A β-sheet face lined with aliphatic and aromatic side chains poses a chemical problem: a partner must cover a largely nonpolar surface while accommodating the polar groups scattered across it. Here that face belonged to a YadA C-terminal domain-containing protein from Proteus, and the partner was a helical minibinder of 93 residues. All structures and binding effects described were computed, not measured.

Target sequence, possibly one domain of the protein: MNDRIDENAKKANAGIASVAAMTNIPYVNYQKFSVGAGLGNYRNGNAIAVGMQYKLNENTHVRASTSWNSSDSAVFGGGIAIGW

Starting binder: DDEHEERVAFKVIEPLVATHNFLREQAANEHARESVAIEIMRRFLEMGRAASRGDDDKAIEKAEEYLAEVEKYDSDSARELAARIRNFIAVVQ

Backbone model:
């Protein structure tokens, strides 16, 4: 099997695992902010993530997280929720 | 009291970003090690958990342990992360 194709597949699988880990961090909403951790797996990719969610006001939350995966890379993400 | 808690909560974002930048720099290192990444992420989580519970004494304790771990590294991202942790400690105090 082509080593370059296999290496790219491992990197992609690990990246997907990182996103899975980051999207599954359970945050509690009864406090001003919370921190949490998540796990992800996709095929031969594995990842862990940590992050935080902060309540800016009653209707606005922000979150940010980082992940380390089995291809020895780091992923960062963030988001905002706005209610009305 | 609510103002203090809000300042503490807001000041966790900076260490998180610096934690990621440290991890990104570690990933570029040809001797990147999963054990280092896990340890750094665990330290962030412990500091953040104590801060989110409003336990200022514990948050400072965990921040100092995180700082000590980060200070083992001689890199730009480690120095920046250490600076963010020190700023966090100053705000909590």
């Amino acid at each position: 099997m082509n080593d370059r194709i296999d290496e790219n597949a491992k990197k992609a699988n690990a990246g997907i695992a990182s996103v899975a880990a980051m999207t599954n961090i359970p945050y509690v909403n009864y406090q001003k902010f919370s921190v949490g951790a998540g796990l992800g797996n996709y095929r031969n990719g594995n990842a862990i993530a940590v992050g935080m969610q902060y309540k800016l006001n009653e209707n606005t939350h922000v979150r940010a997280s980082t992940s380390w995966n089995s291809s020895d890379s780091a992923v960062f993400g963030g988001g905002i929720a706005i209610g009305w | 009291d609510d103002e203090h808690e809000e300042r503490v909560a807001f000041k966790v974002i900076e260490p998180l970003v610096a934690t990621h930048n440290f991890l990104r720099e570690q990933a570029a290192n040809e001797h990147a090690r999963e054990s280092v990444a896990i340890e750094i992420m665990r330290r962030f989580l412990e500091m953040g958990r104590a801060a989110s519970r409003g336990d200022d004494d514990k948050a400072i304790e965990k921040a100092e342990e995180y700082l000590a771990e980060v200070e083992k590294y001689d890199s730009d991202s480690a120095r920046e992360l250490a600076a963010r942790i020190r700023n966090f400690i100053a705000v909590v105090q």

Each step made one mutation in the baseline, the best binder design up to that point.

## Step 1: F10L

Binder F10, in helix 1, only grazed target Y54. Leucine was predicted to improve binding, and F10L entered the baseline. L10 rested against Y54, suggesting that the smaller side chain fitted better beside the ring.

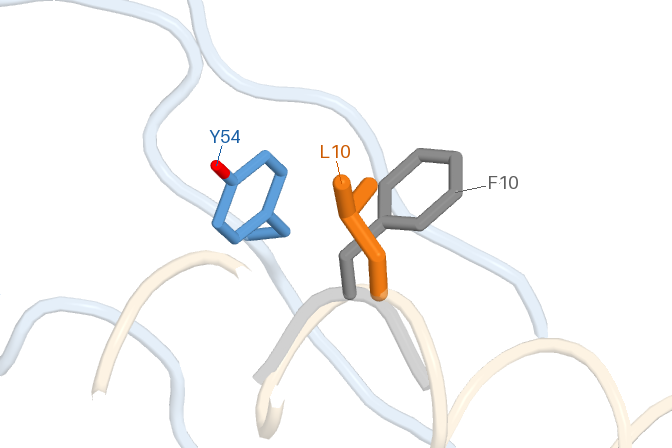
F10L beside target Y54, with the old side chain gray, the new one orange and target residues blue. Throughout, dashed lines are the polar contacts of just the one model drawn; only those that persist from model to model count as bonds in the text.

## Step 2: L16N

Further along helix 1, L16 lay against target M52 and A64. The asparagine variant came out far behind in the prediction and was dropped. It could not be placed reliably on the target, perhaps because burying an amide among nonpolar groups was too costly.

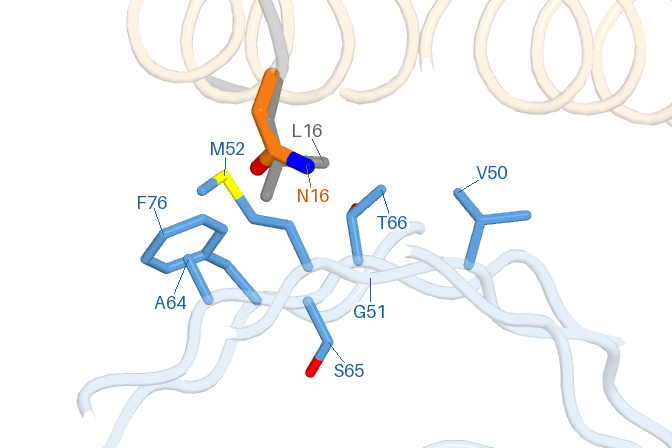
L16N with target residues including M52, A64 and T66.

## Step 3: P15T

Binder P15, in helix 1, had no consistent target contact. With threonine the modelled interaction got stronger, and the mutation was kept. T15 had no stable partner either, but contacts shifted elsewhere: binder I13 gained target Y54 and binder A51 gained target F33, while binder L10 and L16 left target Y54 and M52, respectively. Removing a proline, which interrupts helical hydrogen bonding, may have let the helix settle differently.

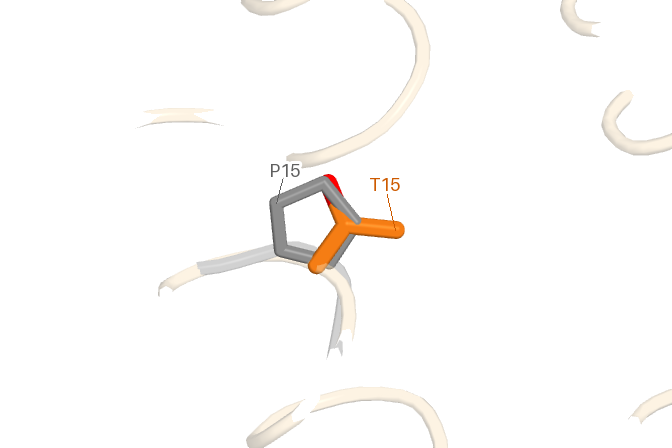
P15T, with no target residue near enough to draw.

## Step 4: E34Q

In helix 2, E34 brushed target W68 and D72. Glutamine left predicted binding about the same and was not adopted. Its contacts were equally faint, so the charge apparently mattered little.

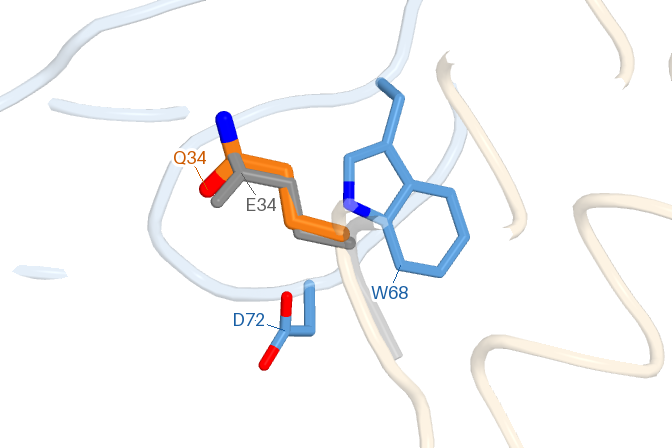
E34Q near target W68 and D72.

## Step 5: A51R

Binder A51, in helix 2, now sat against target F33. Arginine was predicted to impair binding, so alanine stayed. R51 found no lasting contact, binder V8 and A9 lost target F33, and binder I13 lost target Y54. The long, charged side chain probably disturbed the fit of both helices.

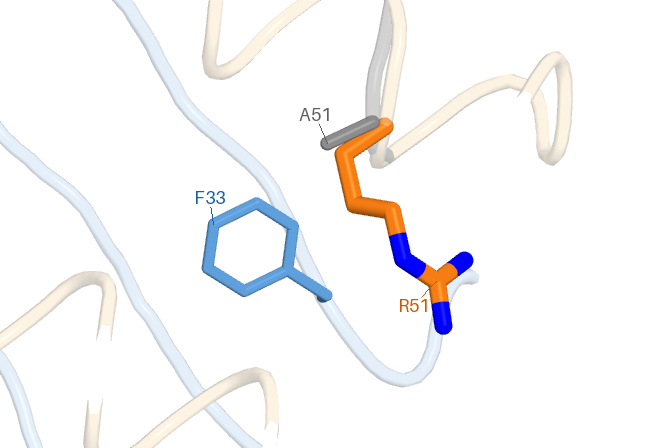
A51R beside target F33.

## Step 6: E5S

Early in helix 1, E5 made glancing contact with target K32. Serine came out level in the prediction, and the baseline stood. S5 skimmed target F33 instead, suggesting that any attraction to the lysine had contributed little.

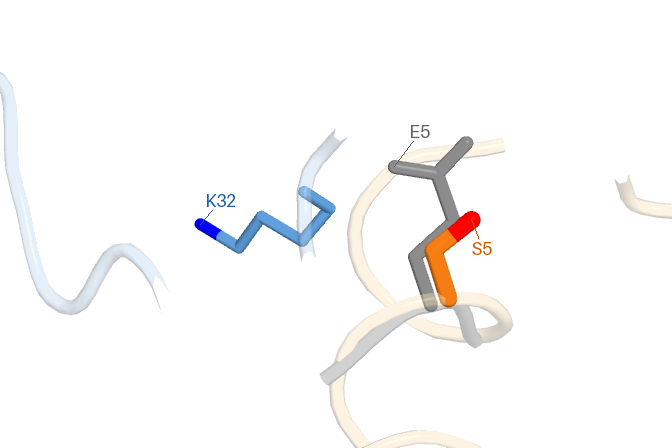
E5S near target K32.

## Step 7: Q26W

Binder Q26, in helix 1, leaned on target W68. Tryptophan made no clear difference to expected binding and was set aside. W26 still met W68, but binder A27 lost target S73 and binder A32 lost W68, possibly cancelling any benefit from pairing the rings.

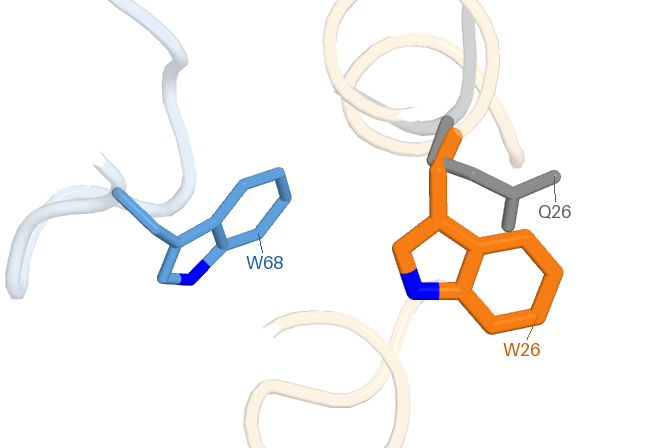
Q26W beside target W68.

## Step 8: K58L

In helix 3, K58 had no regular contact with the target. The modelled interaction was essentially unchanged by leucine, and lysine remained. L58 also stayed out of the interface, which likely explained the indifference.

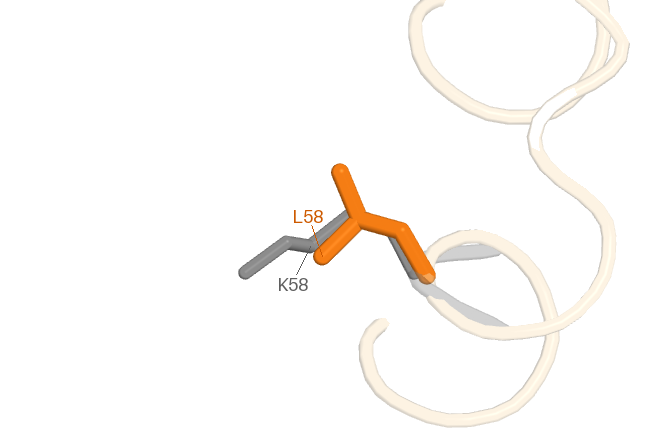
K58L, with no target residue within drawing range.

## Step 9: R33K

R33, in a binder loop, lightly touched target W68. Lysine was predicted neither to improve nor to impair binding and was not retained. It preserved both the charge and the marginal contact, so presumably little had changed.

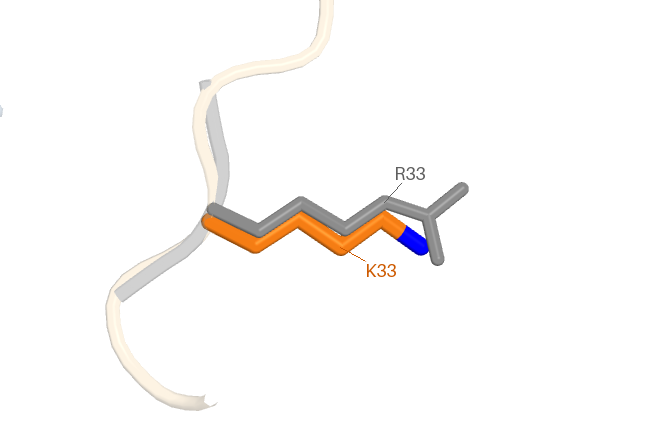
R33K near target W68.

## Step 10: L16H

In the current baseline, L16 of helix 1 covered target G51 and A64. The histidine variant was expected to be a much weaker binder and was discarded. H16 contacted target A64, S65 and F76 and hydrogen-bonded to target T66, while binder H20 lost its own bond to T66. Binder M41 also reached target S67. As with asparagine, burying a polar group probably cost more than any new contacts repaid.

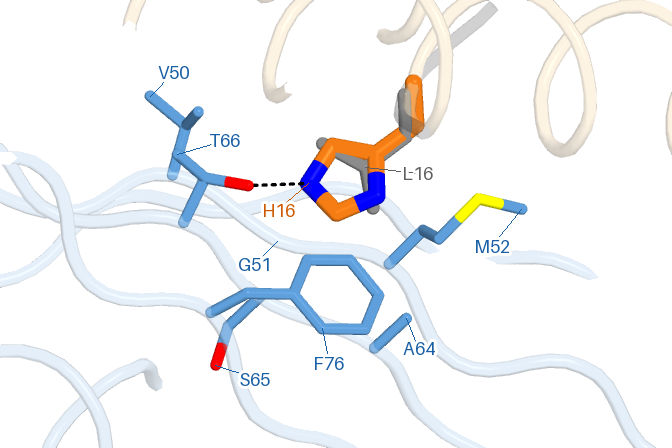
L16H amid target residues including A64, S65, T66 and F76.

## Step 11: M41A

From helix 2, M41 spanned target I48, V50 and W68. With alanine the modelled interaction got weaker, so methionine was retained. A41 scarcely reached I48 and V50, and binder I13 lost target Y54. Truncation likely left a hydrophobic patch poorly covered.

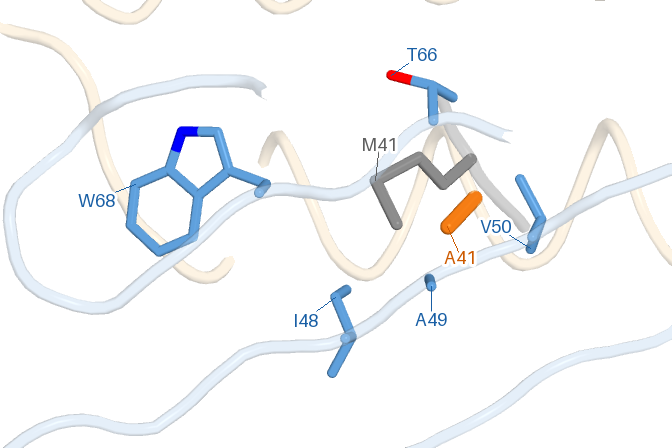
M41A with target residues including I48, V50 and W68.

## Step 12: S52L

Binder S52, in helix 2, hydrogen-bonded to target Q31, partly through backbone atoms, and lay against target F33. Leucine was predicted to impair binding severely and was rejected. L52 touched target Q31, F33 and S34 without hydrogen bonding, and binder V8 and A51 lost F33. Both the missing polar link and the disturbed packing may have contributed.

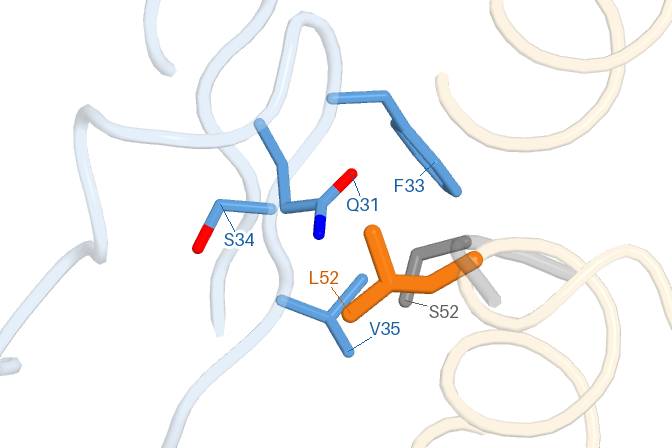
S52L among target Q31, F33, S34 and V35.

## Step 13: S52Y

Tyrosine next replaced the same serine beside target Q31 and F33. It came out behind the baseline in the prediction, and serine stayed. Y52 spread over target V28, F33, S34 and V35 but likewise lacked the bonding to Q31, a plausible shared cause. Bulk alone was no explanation, since the smaller leucine had fared worse.

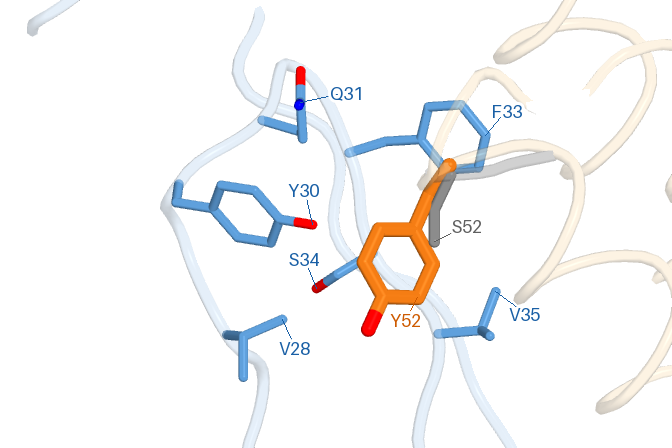
S52Y with target residues including V28, Q31 and F33.

## Step 14: I13M

In helix 1, I13 rested on target M52 and Y54. The methionine variant was expected to be a stronger binder and became the baseline. M13 kept M52 and exchanged Y54 for target A64. Its flexible, unbranched chain may have followed the sheet more closely.

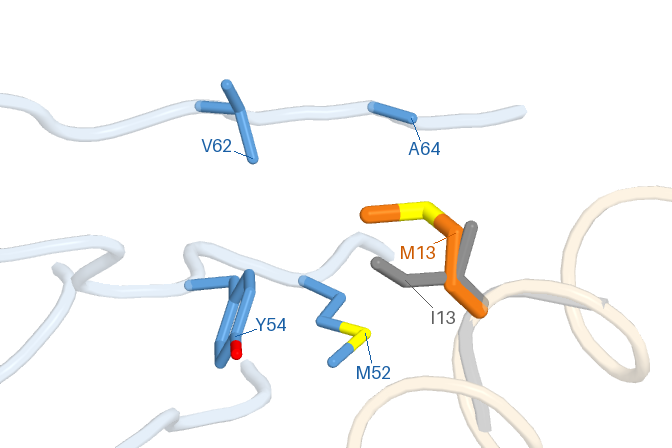
I13M among target M52, Y54, V62 and A64.

## Step 15: E5M

Binder E5 still only brushed target K32. Methionine left predicted binding much as it was and was not carried forward. M5 did settle against target F33, but this added contact brought no evident gain, perhaps because it lay at the rim.

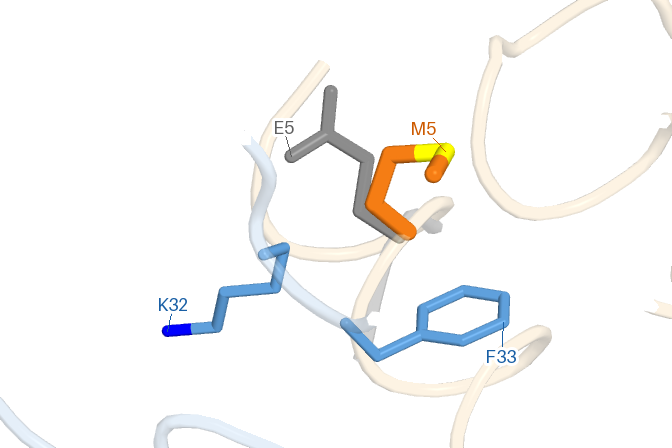
E5M near target K32 and F33.

## Step 16: H20N

H20, in binder helix 1, hydrogen-bonded to target T66 and nestled against it and target A74, V75 and F76. Asparagine weakened the modelled interaction, so histidine was kept. N20 preserved the hydrogen bond and contact with T66 and F76, but lost A74 and V75. The ring's broader coverage therefore seemed to matter.

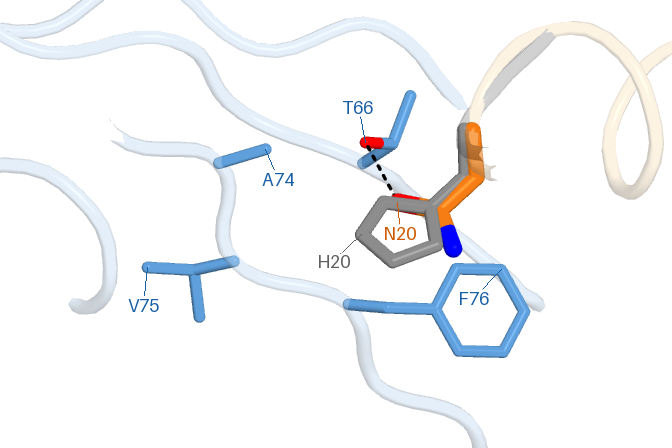
H20N with target T66, A74, V75 and F76.

## Step 17: Q26Y

Binder Q26, still against target W68, was changed to tyrosine. The prediction was roughly a tie, and the baseline held. Y26 contacted W68 while binder A27 lost target S73, suggesting a trade like that made by tryptophan.

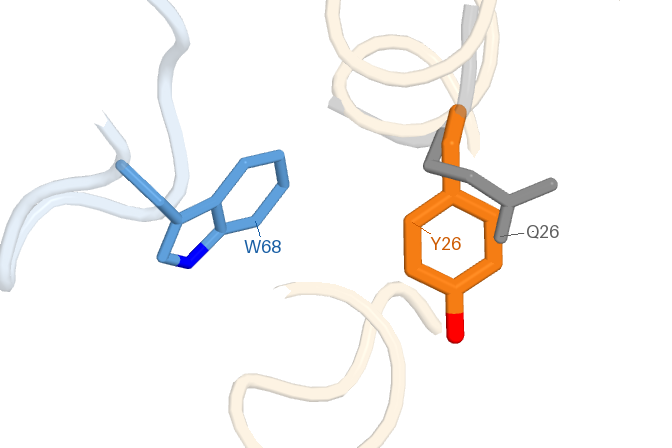
Q26Y beside target W68.

## The resulting design

The best design carried F10L+I13M+P15T. It came out far ahead of the start in the prediction, with a confidently modelled interface.

Final binder: DDEHEERVALKVMETLVATHNFLREQAANEHARESVAIEIMRRFLEMGRAASRGDDDKAIEKAEEYLAEVEKYDSDSARELAARIRNFIAVVQ

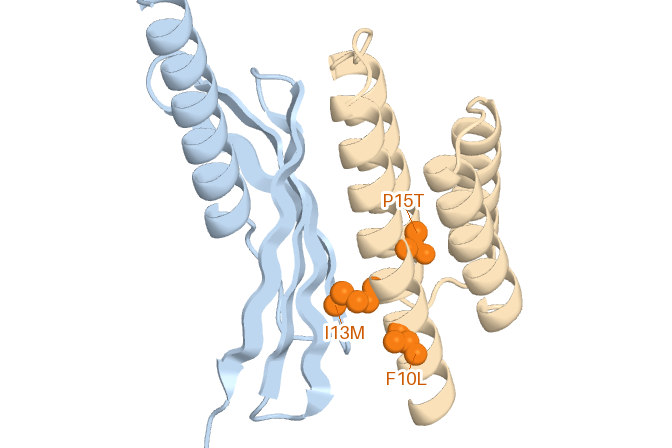
The final complex, with the target pale blue, the binder pale orange and the side chains of F10L+I13M+P15T as orange spheres.

## What the target asked of a binder

The predictions favored nonpolar coverage of the sheet by helices 1 and 2. In the binder, that meant methionine at 13 over target M52 and A64, leucine at 16 over target G51 and A64, and methionine at 41 across target I48, V50 and W68. Binder V8, A9 and V12 gathered around target F33, binder L23, A27 and A37 around target W68, and binder F44 and L45 over target V35, although these positions were never varied. Helix 1 also did better with leucine at 10 and threonine at 15, though neither held a firm target contact in the end.

Polar residues were favored where they combined hydrogen bonding with close fit: binder H20 at target T66, and binder S52 at target Q31, next to a small A51. The predictions argued against polar side chains at binder position 16, shorter ones at 20 or 41, arginine at 51, and large hydrophobic or aromatic ones at 52. The mutations tried at 5, 26, 33, 34 and 58 made little predicted difference.